Mutations in a nanobody against Redoxin

The target was Redoxin: MSSLFRRNATKASRTPQTSKAPQTPTAPQDRHVTLIRKPGCHLCDDAQAVIEKVCGDLGVPWEKKDITQDPQLHDQYWEQIPVVLVDGEQHTFWRVNEERLRKALTE

The starting nanobody, numbered sequentially along its chain: QLQLVESGGGLVQAGGSMRLSCAASGTISNYFMGWHRQAPGKQRELVAKIFGTMTDYDDSVKGRFTISRDNTKNTVYLQMNSLKVEDTAVYYCAAKLNTYGGESYWGQGTQVTVSS

In silico complex, binder last:
């Protein structure tokens, strides 16, 4: 019975099954936060400050994207900026709650 | 389909005031409402937005412009004070339903021209 080897022929890359440690759900450095914002936006500044604090405390990498540099992003997000994505999925918009963001990154 | 019609634009002297209105064909309470503007040769930019009682403004208009809504009249307003020549643009009302994948609705625009 060879069920211990899962071959996924449809994927371009696969994660090896070998590991020195037990599998963990997600380490902080493997998480990612994206702030979708624009210049001249005080709500965006407030959201960025929360992200800087939480991601700095947890060692989570983060980036920001400026909708004025990308018309497709502008059309997608104009009503909701600032938008916070956690691992590519929308976490919140307009306001960022520090405790909720910390929980989303640690659970 | 929600229809939006802007009114109130025109010619105004720098330092003056003007109020834009956006009349919606239906209930707006569940929509994000926004004002955008497009000056000649520039991309359309978000100026102000409102959802419920929460508002947000571009820094270039903060303290001079006020967005408001009257849900009983299905109308959104933009009060523009201390107008500057750089505020000259076509102003568009926009609405987007508070759901992911919601359709955006746009008015036809109203011209605001600020002369020095």

All structures and outcomes here were computed rather than measured, and real binding may differ.

The first step, G102A in the nanobody's CDR3, left predicted binding about the same. Neither glycine nor alanine made a lasting contact with the target. Elsewhere, nanobody S104 gained a hydrogen bond to target D75, while nanobody K62 lost one to target H42. The starting design remained the baseline, the best design so far and the one on which the next mutation was made.

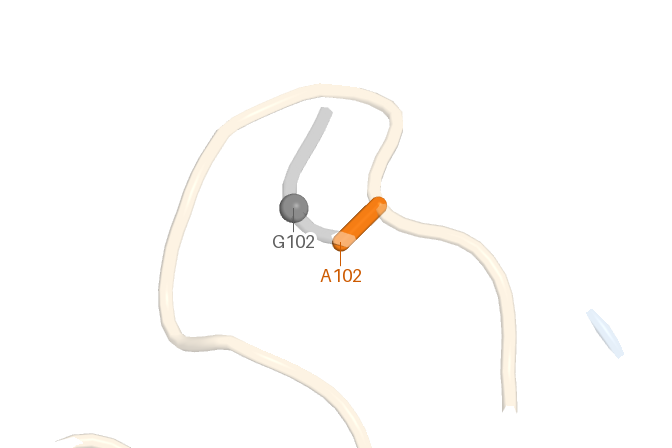
G102A, with no target residue near enough to draw; close-ups show the old side chain in gray, the new in orange and target residues in blue. Throughout, dashed lines are the polar contacts of just the one model drawn; only those that persist from model to model count as bonds in the text.

K96F, also in CDR3, scored far below the baseline and was dropped. The lysine had lain against target E79, formed a salt bridge with it and hydrogen-bonded to the backbone of target Q76. With phenylalanine, the nanobody could not be placed reliably on the target. An aromatic ring offers neither the charge nor the hydrogen bond donor, which probably explained the loss.

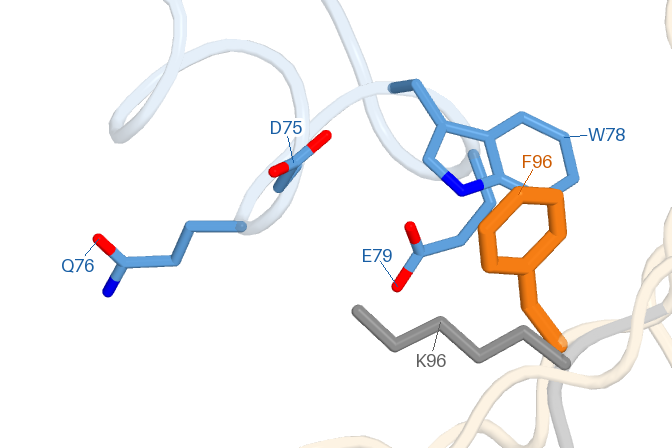
K96F laid onto the earlier design's pose, beside target D75, Q76, W78 and E79.

With S104T in CDR3, predicted affinity increased. Serine had only grazed target W78, whereas threonine packed against it and hydrogen-bonded to both W78 and target D75. Threonine keeps the hydroxyl and adds a methyl group, which may have supplied packing while orienting the hydroxyl. Although the bond from nanobody K62 to target H42 was lost, this variant became the baseline.

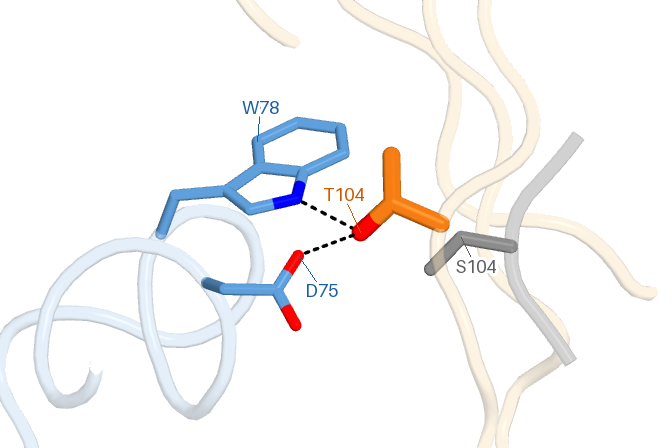
S104T with target D75 and W78.

The next step combined Y100P and G102A in CDR3, and predicted binding improved. The tyrosine had only brushed target Q90, and neither new residue held a steady contact, so the contacts did not explain the gain. Proline may have stiffened the loop, but it was never tried alone, and G102A had been tested singly only in an earlier background. Both mutations were carried forward.

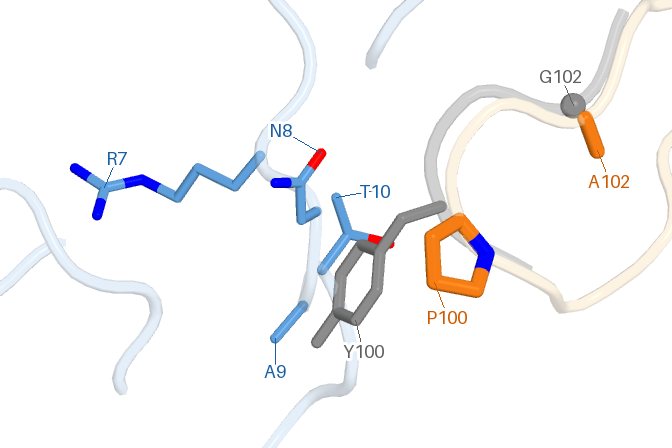
Y100P and G102A, with the old binder laid onto the new pose, near target R7, N8, A9 and T10.

A102D reduced predicted binding sharply, so the alanine stayed. Neither residue at this CDR3 position engaged the target consistently. One possible cause was repulsion at a distance, since the mutation added negative charge to a loop that bound near the target's acidic D75 and E79.

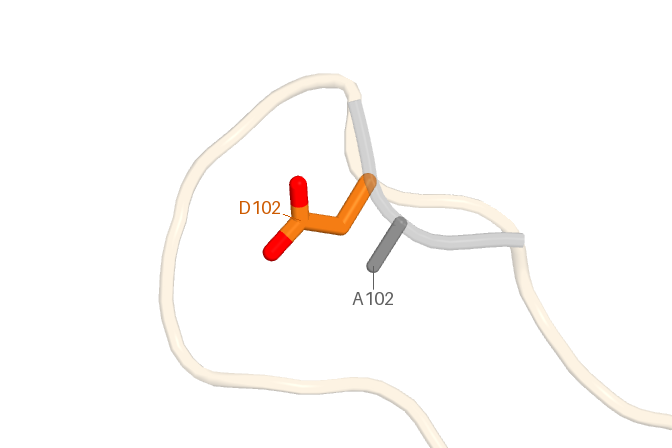
A102D, with no target residue close enough to show.

At the neighboring CDR3 position, E103K scored above the baseline and was kept. Again, neither side chain had a stable partner on the target. Swapping an acid for a base may have made the loop a better electrostatic match to the acidic patch, an inference consistent with A102D but unsupported by any direct contact.

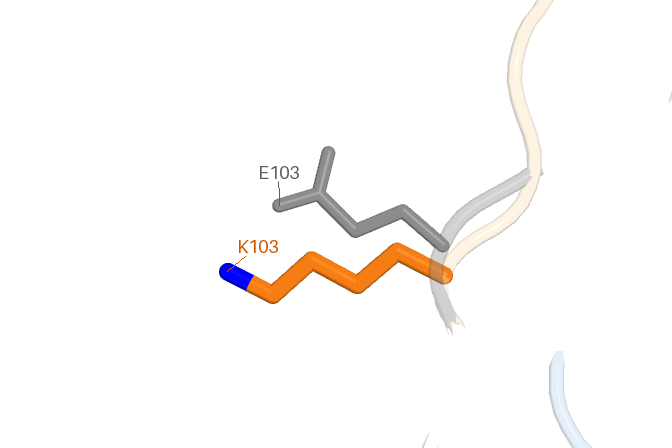
E103K, with no target residue within drawing range.

D58N in CDR2 caused a large decrease in predicted affinity and was discarded. Aspartate had formed a salt bridge with target K38, and asparagine made only a hydrogen bond to it. The two side chains are nearly the same size and shape, so the comparison suggested that the negative charge itself mattered here.

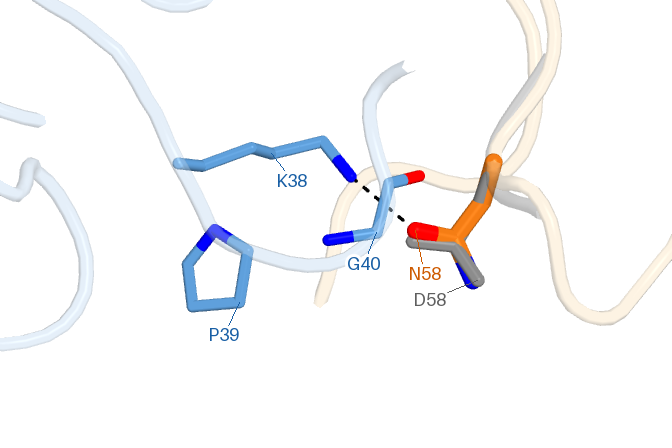
D58N beside target K38, P39 and G40.

D56P, another CDR2 mutation, was expected to hurt binding badly and was not kept. Proline rested against target L43 and W94, just as aspartate had. Elsewhere, nanobody K49 gained hydrogen bonds to the backbone of target W78 and E79, while the bond from nanobody K62 to target H42, present again in the baseline, disappeared. The local contacts did not account for the result, though proline's restricted backbone may have strained this segment.

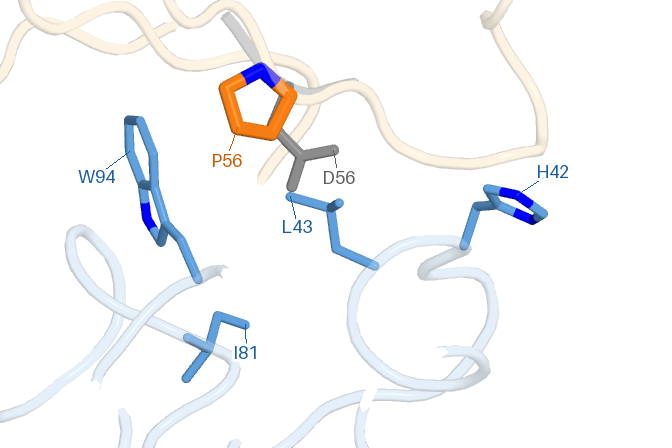
D56P among target H42, L43, I81 and W94.

In CDR1, F32K scored far below the baseline and was set aside. Phenylalanine had packed against target E79 and F93. Lysine kept only the E79 contact, and nanobody K62 lost its bond to target H42. A positive charge next to a glutamate might look attractive, but no salt bridge appeared, and the aromatic packing was apparently worth more.

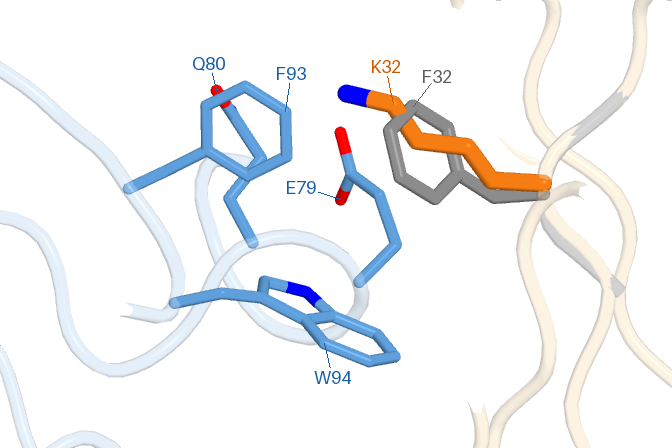
F32K with target E79, Q80, F93 and W94.

Pairing F32L in CDR1 with K49R in CDR2 greatly reduced predicted binding. Leucine touched target W78 and E79 but missed F93. The lysine had packed against target E79 and W94 and hydrogen-bonded to the backbone of I81; arginine bonded to the backbones of W78, E79 and I81 and packed against I81 and W94. Nanobody N98 gained a hydrogen bond to target Q80, but nanobody D56 lost its packing on target W94, and nanobody K62 its bond to target H42. The added hydrogen bonds evidently did not compensate. Neither mutation could be blamed alone, and both were dropped.

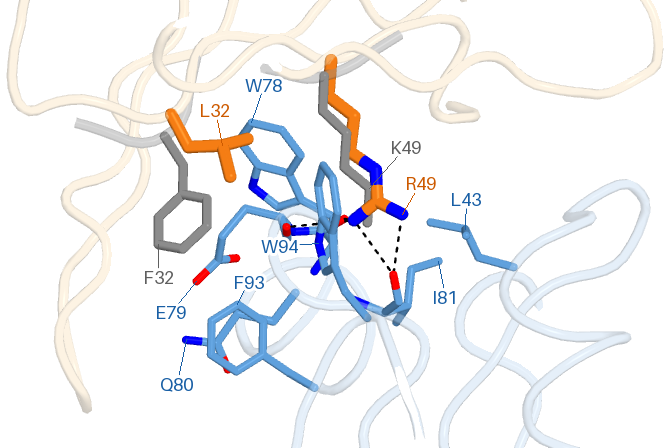
F32L and K49R among target L43, W78, E79, Q80, I81, F93 and W94.

Predicted affinity fell steeply with T104I in CDR3, and threonine was retained. Isoleucine leaned on target D75 but gave up the hydrogen bonds to D75 and W78, along with the packing on W78. Nanobody K49 gained a bond to the backbone of target W78, while the nanobody's D56 packing on target W94 and K62 bond to target H42 were lost. Both side chains branch next to the backbone, so threonine's advantage probably needed its hydroxyl as well as its compact shape.

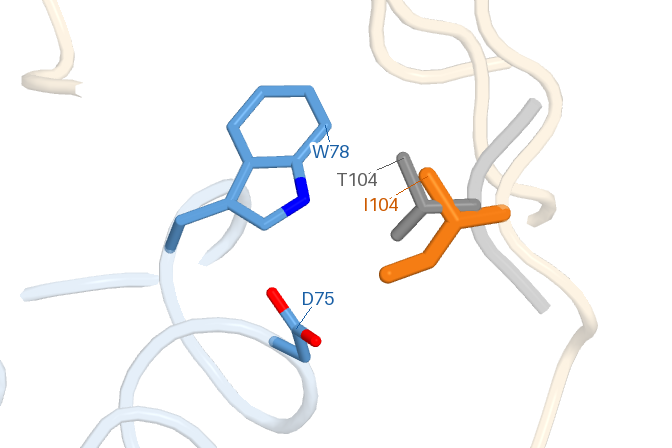
T104I beside target D75 and W78.

F51Y in CDR2 left predicted binding essentially unchanged, and the baseline stood. Either ring made only glancing contact with target W94. The added hydroxyl found no partner on the target, which suggested a peripheral position with room for a small change.

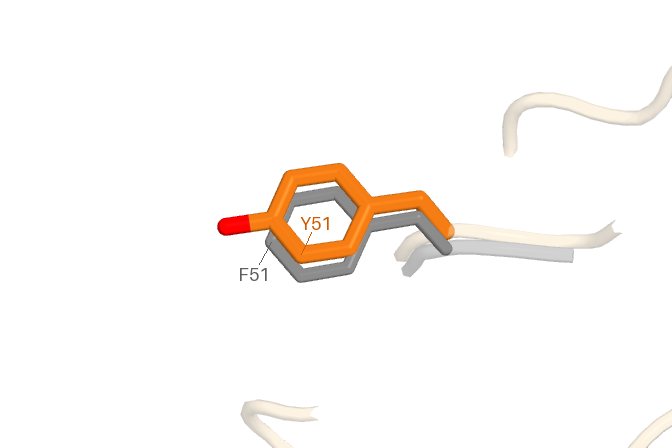
F51Y, with no target residue near enough to be drawn.

G34L in CDR1 was expected to hurt severely and was rejected. Glycine had sat just within reach of target W78, and with leucine the prediction gave no dependable binding arrangement. The absence of a side chain probably left space for the target's tryptophan, which a bulky leucine would have crowded.

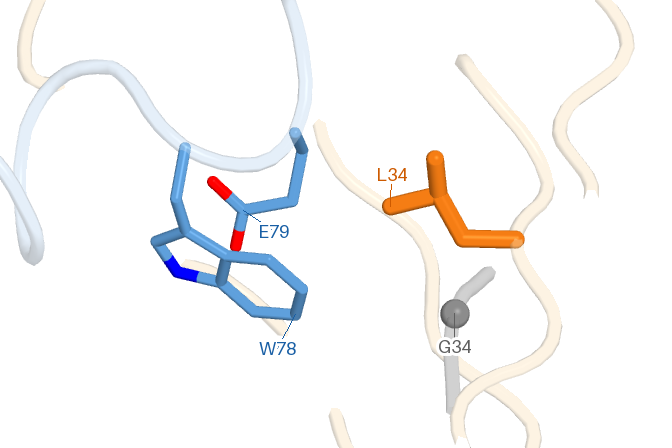
G34L with target W78 and E79.

The CDR3 charge reversal K96D scored far below the baseline and was not adopted. In the baseline, lysine had hydrogen-bonded to the backbones of target D75 and Q76, packed against W78 and E79, and paired its charge with E79. The variant was modelled in a different pose, with aspartate against target L43 and W94, a hydrogen bond to W94 and a salt bridge to R95. Repulsion from the acidic patch likely disfavored the original pose, and the new contacts were no sign of a better design.

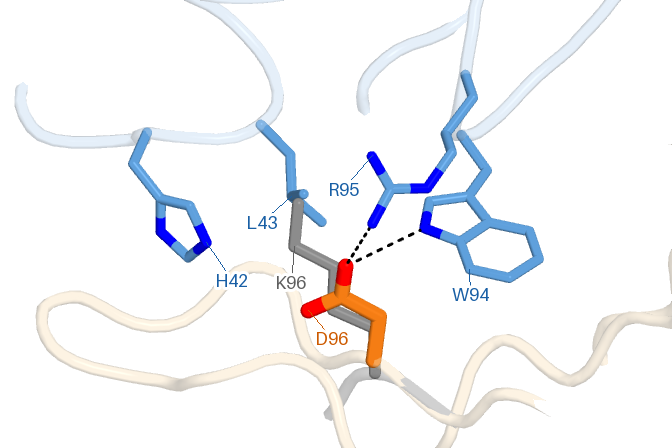
K96D, with the old binder laid onto the new pose, near target H42, L43, W94 and R95.

With K49I in CDR2, predicted binding was much reduced, so lysine stayed. Isoleucine packed against target W78 and E79, but lost the contact with W94 and the hydrogen bond to the I81 backbone. Nanobody F32 and D56 also parted from target F93 and W94, respectively. Lysine's long chain and terminal amine seemed to provide a reach and polarity that a shorter, branched hydrocarbon could not.

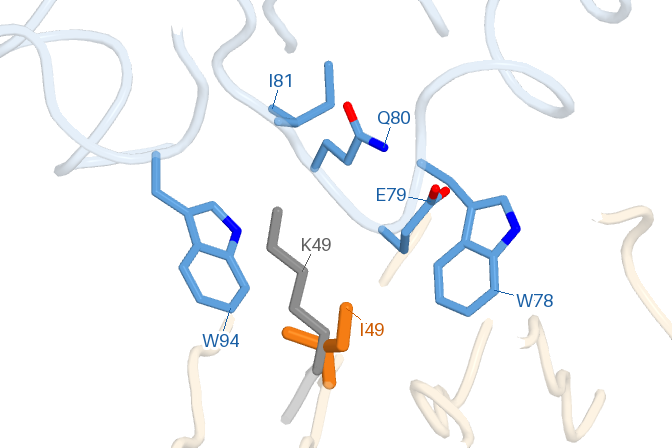
K49I among target W78, E79, Q80, I81 and W94.

Together, F32I in CDR1 and M54G in CDR2 decreased predicted affinity greatly, and neither was kept. Phenylalanine had covered target E79 and F93, and methionine had lain against target W94. The double mutant had no trustworthy pose. Loss of hydrophobic surface facing the target's adjacent aromatic residues was a plausible cause, though the share of each mutation was unknown.

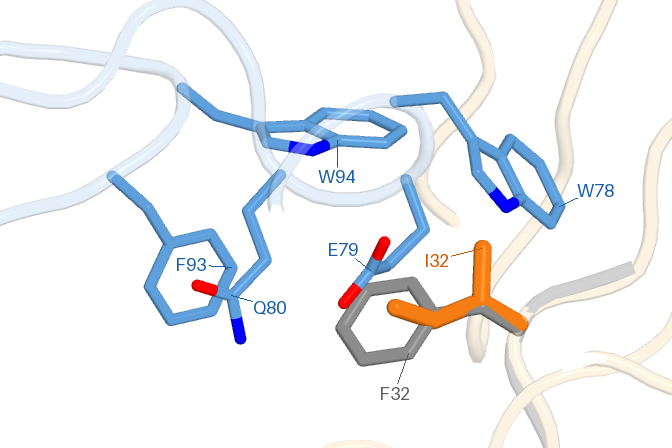
F32I, with the variant laid onto the earlier design's pose, beside target W78, E79, Q80, F93 and W94.

D56Y in CDR2 scored far below the baseline, which stayed in place. Tyrosine kept the contact with target L43 but exchanged target W94 for C41. As with proline here, nanobody K49 gained bonds to the backbone of target W78 and E79, and nanobody K62 lost its bond to target H42. Such similar shifts from very different residues suggested that the small, polar aspartate helped seat this part of the nanobody.

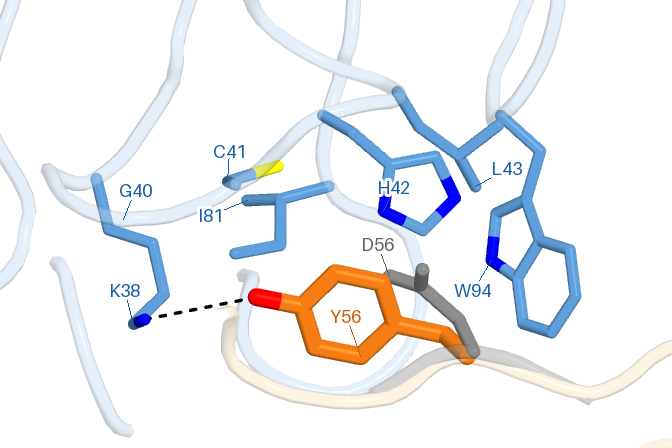
D56Y with target K38, G40, C41, H42, L43, I81 and W94.

K96I in CDR3 strongly reduced predicted binding and was discarded. No reliable complex emerged, and isoleucine has no means of replacing the salt bridge to target E79 or the bonds to the backbones of target D75 and Q76. Aromatic, acidic and aliphatic replacements had all fared poorly, pointing to lysine's charged tip as the likely requirement.

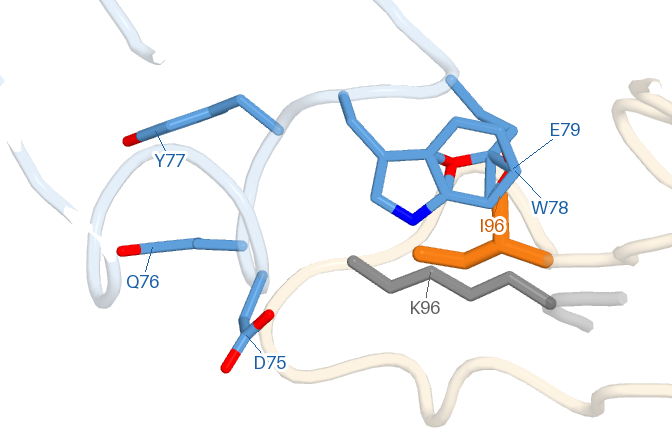
K96I laid onto the earlier design's pose, near target D75, Q76, Y77, W78 and E79.

The best design overall carried Y100P, G102A, E103K and S104T. It scored far above the starting nanobody, and its interface was predicted with confidence.

Its sequence was: QLQLVESGGGLVQAGGSMRLSCAASGTISNYFMGWHRQAPGKQRELVAKIFGTMTDYDDSVKGRFTISRDNTKNTVYLQMNSLKVEDTAVYYCAAKLNTPGAKTYWGQGTQVTVSS

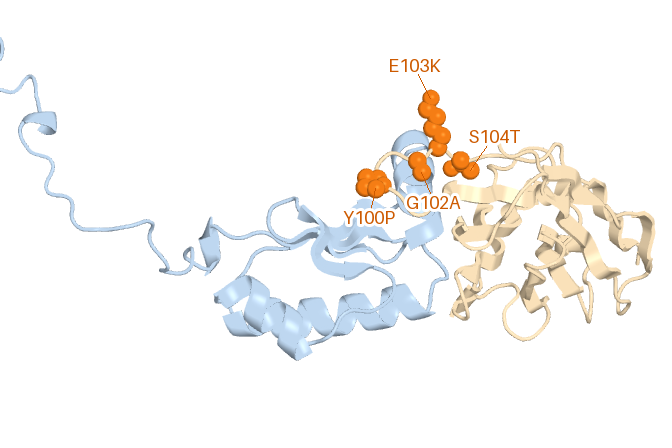
The whole final complex, with the target in pale blue, the nanobody in pale orange and side chains that differ from the start as orange spheres.

Along the target's helical stretch from D75 to E79, the predictions favored a lysine at nanobody position 96, to pair with E79 and bond to the backbone, and a threonine at 104, to combine hydrogen bonding with packing. Target W78 was also surrounded by nanobody H36, L46 and A94, which were not varied, while glycine at 34 appeared to leave it room. Around target F93 and W94, the preferred nanobody had an aromatic F32, a long K49 reaching the backbone of target I81, and a small D56. Nanobody M54 added hydrophobic contact there, although it was never tested alone.

The preferred charge depended on location. Target K38 called for an acid at nanobody position 58, close to where nanobody D59 and K62 met target G40 and H42. CDR3, by contrast, scored better with less negative charge, even at positions without direct contact. The predictions argued against acids at nanobody positions 96, 102 and 103, bulk at 34, proline or a large ring at 56, loss of the ring at 32, and purely hydrophobic replacements for the polar groups at 49, 96 and 104.